# A minibinder at the strands and C-terminus of a YceI-like protein

A phenylalanine closes the chain of the target, a lipid/polyisoprenoid-binding YceI-like domain-containing protein from Chryseobacterium. The site runs from this terminal ring across several strands to a group of acidic residues. The binder has 94 residues and presents its first and third helices. All structures and outcomes here are computed, not measured.

Target: MKIDKIKDSLAEKISNDYGTWHTVLNNTQSKNYVCNHWKVEINPRDIEIDIPNGTFSANDGFFSSNVKLGSSSDEKDIFYNKAFTAKGKFEFETKFDNASSLKIGEIDIEIEIDIF

Starting binder: NSIEHILEFERVANKILHILVKEIKKRAKEYKEKGDLNIEKLIKEMYPLLEKLVDKYFNSEIFSDKERERLKKKVFREMKKNVRVFVKRAEREN

This is the structural model for those sequences.
Amino acid sequence: MKIDKIKDSLAEKISNDYGTWHTVLNNTQSKNYVCNHWKVEINPRDIEIDIPNGTFSANDGFFSSNVKLGSSSDEKDIFYNKAFTAKGKFEFETKFDNASSLKIGEIDIEIEIDIF
Amino acid sequence: NSIEHILEFERVANKILHILVKEIKKRAKEYKEKGDLNIEKLIKEMYPLLEKLVDKYFNSEIFSDKERERLKKKVFREMKKNVRVFVKRAEREN
């Protein structure tokens, strides 16, 4: 079992969990603007895992985005550059513990994208 | 506070942070190459720039002195998180 391959898979799955990120952004943004594009960067070496308990913590993640504010006639750009932490559970789908069978559950994202 | 007031505060805070992050990335790379990369040093160097950017972009006709201090605190907290992120990334580049 290769820990580094598990961390690589976790980084990819966290970054590509678009539903989770869309929910986080909708919950932490004003209703007056829409975030259409974002970039999530996680260094796999920053991920801590606990294989017996099936938990992970991706620390020092980086979120960036360009959001538009206001009506179509008065749009202004806001550039977000935010550090985050992502925590959750994972399991292996097969009886073999390998990165290709890795699945993640719900991800708890700690990020300060607020309007204050 | 109106919605416009709140959004403008957020816009200014994030504009300042965006500029700070660009400089953090640049300096973290430079200091790594020189063997002089340190989180506390970089935070101390970046704080005067934070103050300069607040002076440049904070509109005292719209925002109170209390809001100015709140913006500085918010941006500083996020700046420190970003320094940690990019210093660690630079340290791990071999």

Each round modifies the current lead, initially the starting binder, and every replaced residue is the binder's.

## The acidic patch and the strands

Round 1 puts lysine in place of Val85 and glutamate in place of Arg92, with an unfavorable predicted effect on binding. Val85 rests against target Asp60, and Arg92 pairs with target Asp46. Reversing that charge may cause repulsion, but the variant cannot be reliably placed on the target.

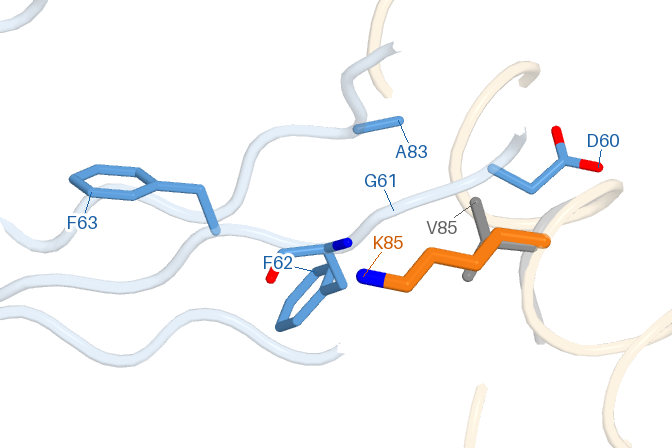
Lysine in place of Val85, overlaid on the earlier pose near target Asp60 and Phe62, with the old side chain gray, the new orange and target residues blue. Throughout, dashed lines are the polar contacts of just the one model drawn; some don't hold up in repeat predictions, and the text doesn't count them.

In round 2, with lysine in place of Arg11 and isoleucine in place of Val21, predicted binding goes down. Arg11 lies against target Lys76 and Ile78, and Val21 against target Phe62 and Asn81. Both replacements are conservative, and the uncertain pose offers no explanation.

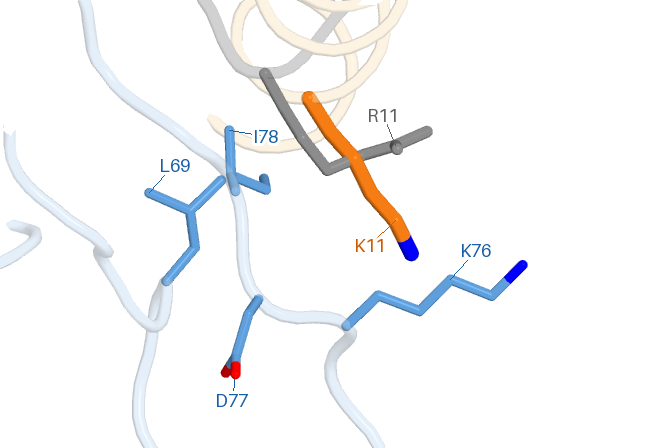
Lysine in place of Arg11, near target Lys76 and Ile78.

There is reason to expect that round 3, tyrosine in place of both Leu7 and Asn82, makes binding weaker. Leu7 meets target Ser30 and Asn32, while Asn82 grazes target Phe62, Asn81 and Ala83. Either ring might be too bulky, though no dependable pose emerges.

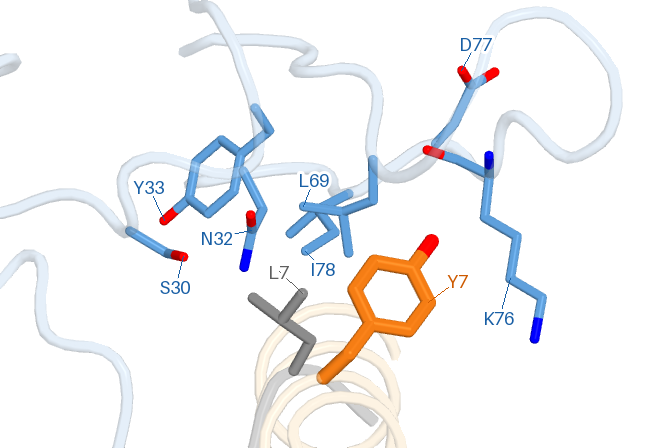
Tyrosine in place of Leu7, overlaid on the earlier pose near target Ser30 and Asn32.

Round 4 tries alanine in place of Glu8 and Arg89, and proline in place of Lys88; the predicted effect is unfavorable. Glu8 has no lasting contact, but Lys88 and Arg89 form salt bridges to target Asp60 and Glu41. Both positive charges go, proline may distort the third helix, and placement becomes uncertain.

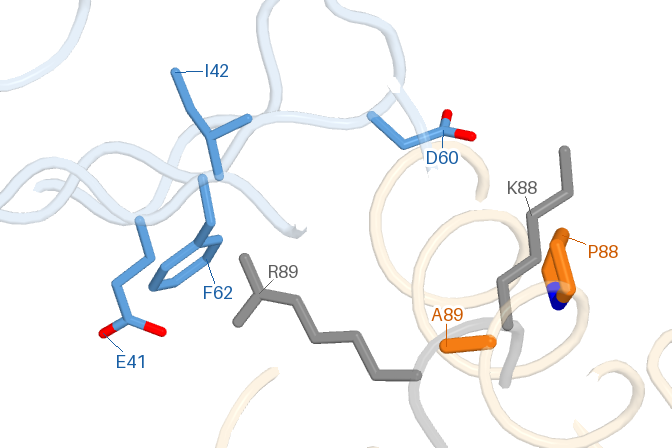
Alanine in place of Arg89 and proline in place of Lys88, overlaid on the earlier pose near target Glu41 and Asp60.

## The C-terminal stretch and its neighbors

With round 5's isoleucine in place of Val21, aspartate in place of Glu61 and glutamine in place of Glu78, modelled binding falls. Glu61 sits in a loop without a target partner. Neutralizing Glu78 should ease repulsion from target Glu112, yet the pose is unresolved. Isoleucine at 21 recurs from round 2, making it a suspect, though it is never tested alone.

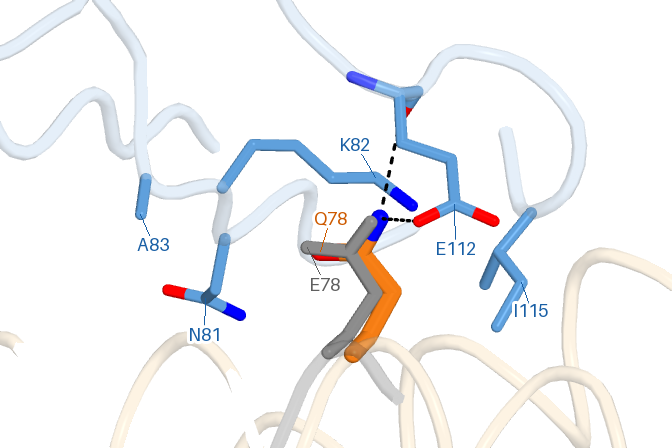
Glutamine in place of Glu78, near target Glu112 and Ile115.

Round 6, lysine in place of Glu8 and arginine in place of Lys74, is expected to weaken binding. Lys74 leans on target Phe116 and hydrogen-bonds to its backbone. Arginine keeps the charge with a broader tip, but without a reliable pose the cause is unclear.

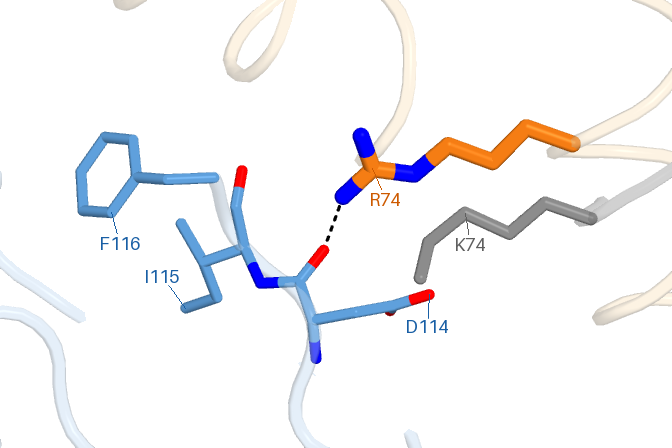
Arginine in place of Lys74, near target Phe116.

Round 7 puts leucine in place of Ala13 and lysine in place of Asp65, with a strongly favorable predicted effect. Neither original residue holds a target contact, and afterward only Leu13 brushes target Lys82. Elsewhere, Lys88 gains a salt bridge to target Asp46, Glu78 settles against target Glu112, Glu10 leaves the like-charged target Asp114, and Lys74 releases target Phe116. The benefit may therefore be indirect. Both replacements enter the current lead.

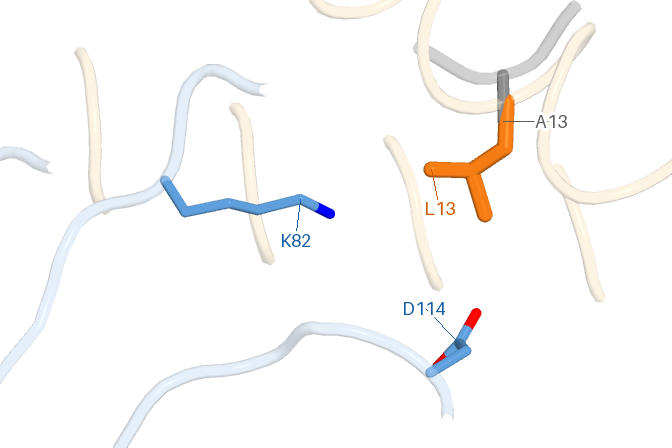
Leucine in place of Ala13, near target Lys82 and Asp114.

## Around target Phe62 and Asp60

In round 8, with glutamate in place of Lys81 and asparagine in place of Phe86, predicted binding drops sharply. Lys81 contacts target Ala83, and Phe86 meets target Phe62. A small amide seems a poor substitute for ring-to-ring packing, although the new pose is uncertain.

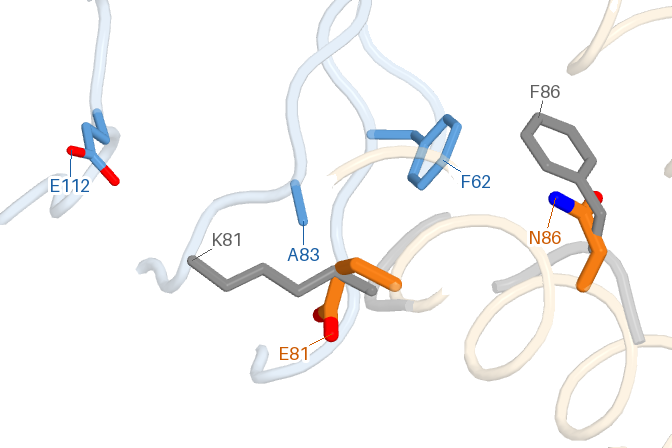
Glutamate in place of Lys81 and asparagine in place of Phe86, near target Phe62 and Ala83.

Expect much weaker binding from round 9: glycine in place of Arg11, histidine in place of Lys88 and threonine in place of Arg92. Arg11 covers target Ile78, Lys88 bridges target Asp46 and Asp60, and Arg92 also pairs with that Asp46. Losing long, positive side chains beside these acids plausibly explains why no convincing pose remains.

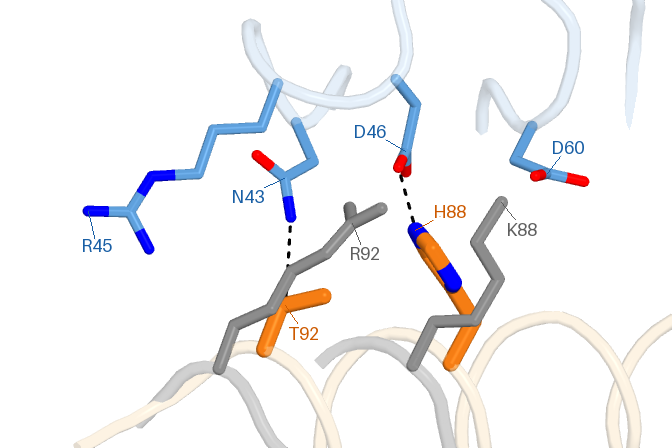
Threonine in place of Arg92 and histidine in place of Lys88, near target Asp46 and Asp60.

Round 10 tries valine in place of both Leu7 and Ala28, and serine in place of Arg77; the predicted effect is strongly unfavorable. Leu7 now touches target Tyr33, Ala28 has no partner, and Arg77 pairs with target Glu112. Serine cannot keep that salt bridge, but the unsettled pose leaves the cause open.

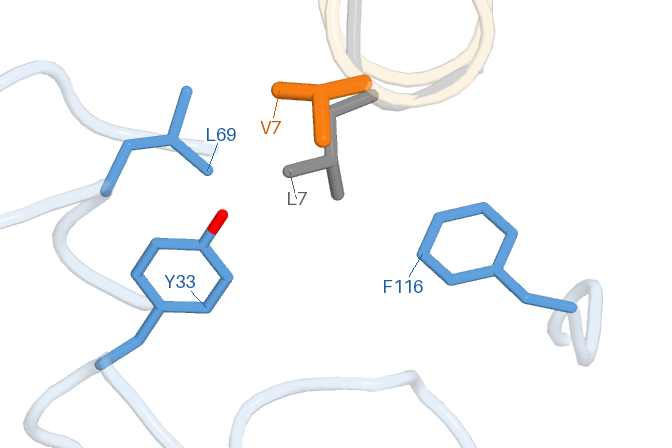
Valine in place of Leu7, overlaid on the earlier pose near target Tyr33 and Leu69.

With round 11's aspartate in place of Glu4, leucine in place of Asn82 and tyrosine in place of Ala90, modelled binding rises sharply. Positions 4 and 90 make no steady contact before or after. Asn82's hydrogen bond to the backbone of target Asn81 gives way to leucine packing against target Phe62, Lys82 and Ala83, while Glu78 gains a hydrogen bond to that alanine's backbone. Leucine plausibly suits this largely nonpolar surface, though its share is not isolated. All three replacements join the current lead.

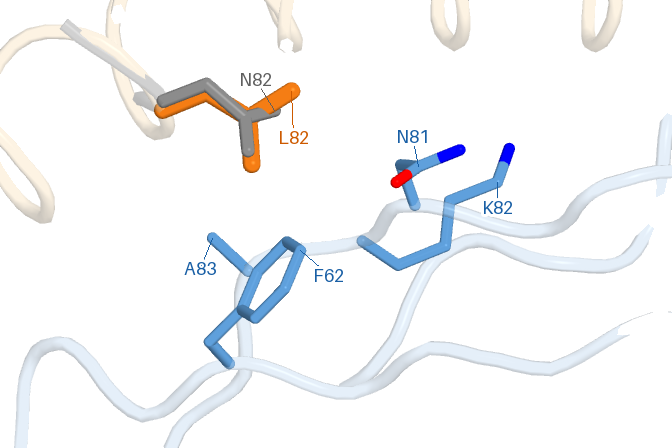
Leucine in place of Asn82, near target Phe62, Lys82 and Ala83.

Round 12, proline in place of Glu10, valine in place of Leu82 and lysine in place of Arg84, is expected to weaken binding greatly. Proline touches target Ile115 and Phe116 but forfeits hydrogen bonds to target Tyr33 and Tyr80. Valine, apparently too short, retains only target Phe62. Lys84 loses the salt bridge to target Asp60.

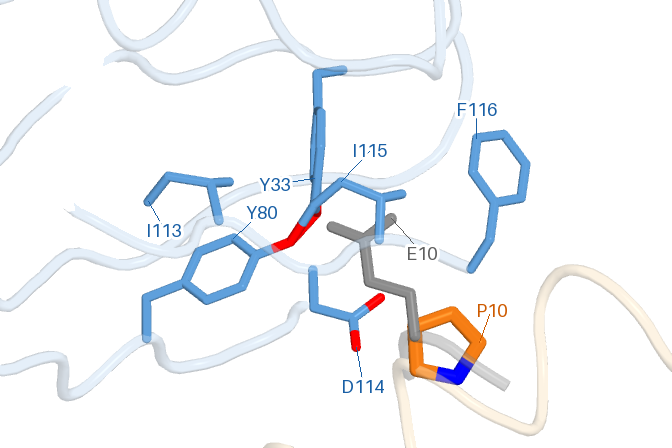
Proline in place of Glu10, near target Tyr33, Tyr80, Ile115 and Phe116.

Round 13 puts histidine in place of Val21, methionine in place of Arg70 and phenylalanine in place of Val85, with a strongly unfavorable predicted effect. The valines touch target Asn81 and Asp60 respectively, where rings might crowd. Methionine cannot reproduce Arg70's hydrogen bond to the backbone of target Ile115. The variant has no trustworthy pose.

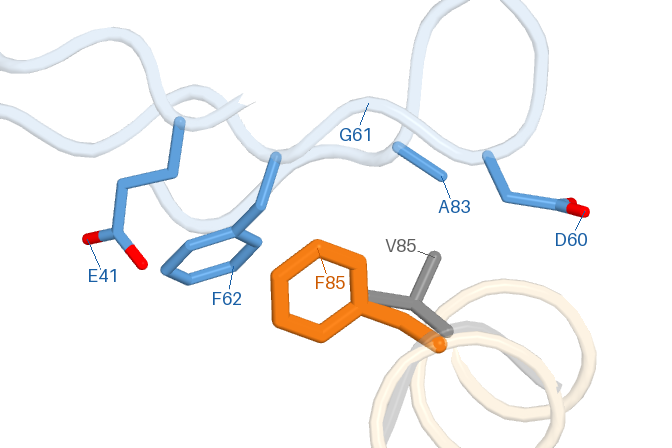
Phenylalanine in place of Val85, overlaid on the earlier pose near target Asp60 and Phe62.

## The outer ends and middle of the interface

In round 14, with valine in place of Leu7 and lysine in place of Leu37, predicted binding goes up. The binder shifts, and position 7 trades target Tyr33 and Leu69 for Lys76 and Ile78; loop position 37 still has no partner. Ile3 reaches target Leu69, Asp4 pairs with target Lys76, and His5 meets target Phe116, while Asn14 leaves target Ile78 and Tyr80. The same valine appears in round 10, so its companions or the intervening replacements probably account for the difference. The current lead takes both replacements.

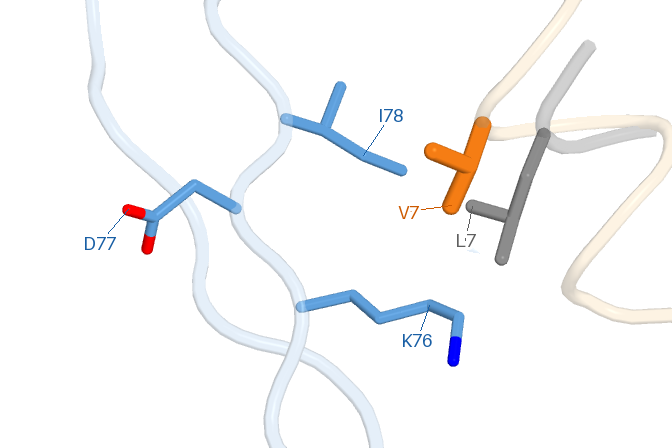
Valine in place of Leu7, with the old binder overlaid on the new pose, near target Lys76 and Ile78.

Expect much weaker binding from round 15: arginine in place of Ile3, glutamate in place of Lys74 and glutamine in place of Arg92. Lys74 only skims target Ile115. Ile3's nonpolar contact with target Leu69 and Arg92's salt bridge to target Asp46 seem likelier losses, though the pose is undetermined.

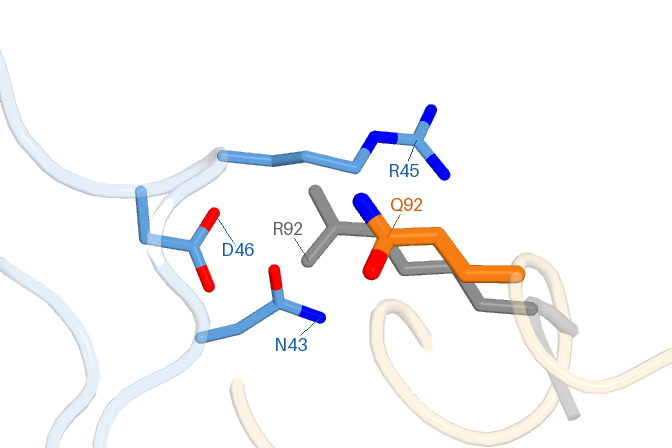
Glutamine in place of Arg92, overlaid on the earlier pose near target Arg45 and Asp46.

Round 16 tries aspartate in place of Ile62 and alanine in place of Lys81; the predicted effect is unfavorable. Loop position 62 still makes no contact, and position 81 still grazes target Ala83. However, the binder shifts, losing the contacts that Ile3, Asp4 and His5 gain in round 14. Renewed packing by Asn14 and Val7's move onto target Phe116 apparently do not compensate.

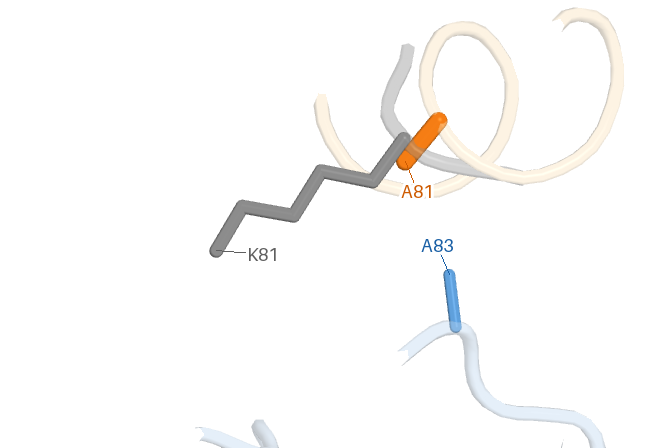
Alanine in place of Lys81, near target Ala83.

With round 17's tyrosine in place of Asn14 and arginine in place of Val85, modelled binding falls steeply. Asn14 hydrogen-bonds to target Asn81 and the backbone of target Phe79, while Val85 fits against target Asp60 and Phe62. Both spots may need compact side chains, although no credible pose confirms this.

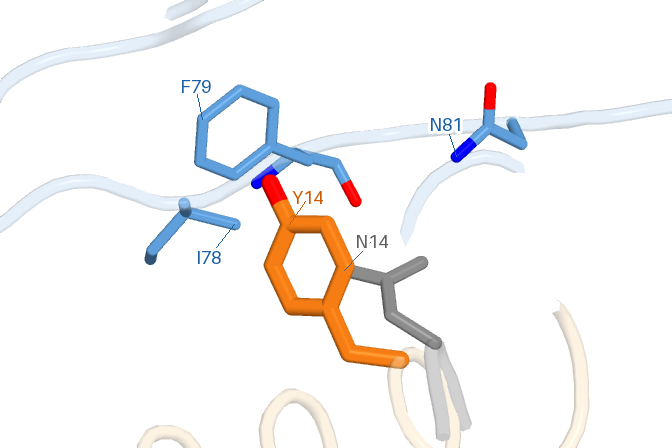
Tyrosine in place of Asn14, near target Phe79 and Asn81.

Round 18, leucine in place of Phe86 and glutamine in place of Arg92, is expected to make binding much weaker. Leucine loses target Phe62, suggesting that hydrophobicity alone is insufficient. Glutamine escapes the like charge of target Arg45 and hydrogen-bonds to target Asn43, but surrenders the salt bridge to target Asp46. Asp4's distant salt bridge also disappears.

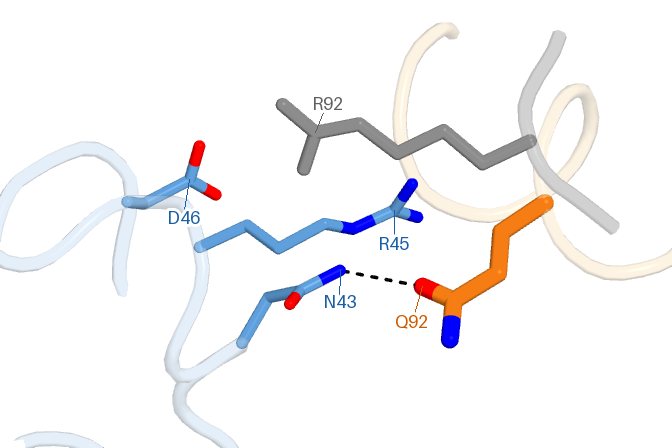
Glutamine in place of Arg92, near target Asn43, Arg45 and Asp46.

## The whole interface

The best design is that of round 14, with a confidently modelled interface and much stronger predicted binding than the start. It carries Asp4, Val7, Leu13, Lys37, Lys65, Leu82 and Tyr90.

Final binder: NSIDHIVEFERVLNKILHILVKEIKKRAKEYKEKGDKNIEKLIKEMYPLLEKLVDKYFNSEIFSKKERERLKKKVFREMKKLVRVFVKRYEREN

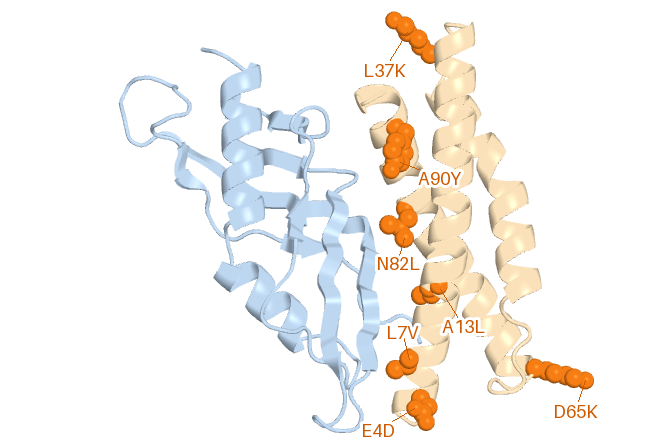
The final complex, with the target pale blue, the binder pale orange and side chains that differ from the start as orange spheres.

The predictions favor nonpolar packing around target Phe62, from leucine at binder position 82, compact valine at 85 and an aromatic ring at 86. They also favor positive side chains facing target Glu41, Asp46 and Asp60, supplied by Lys88, Arg89 and Arg92.

On the first helix, the preferred model sets hydrophobic Ile3 and Val7 against target Leu69 and Ile78, acidic Asp4 and Glu10 against target Lys76 and Lys82, and Asn14's small amide beside the strand. Binder His5, Ile6, Phe9, Phe63 and Leu71 gather around the target's terminal Phe116.

Because replacements always come in groups, individual preferences remain inferences. The predictions argue against helix prolines, larger side chains at binder positions 14, 21 and 85, smaller ones at 86, and removing positive charge opposite the acidic patch.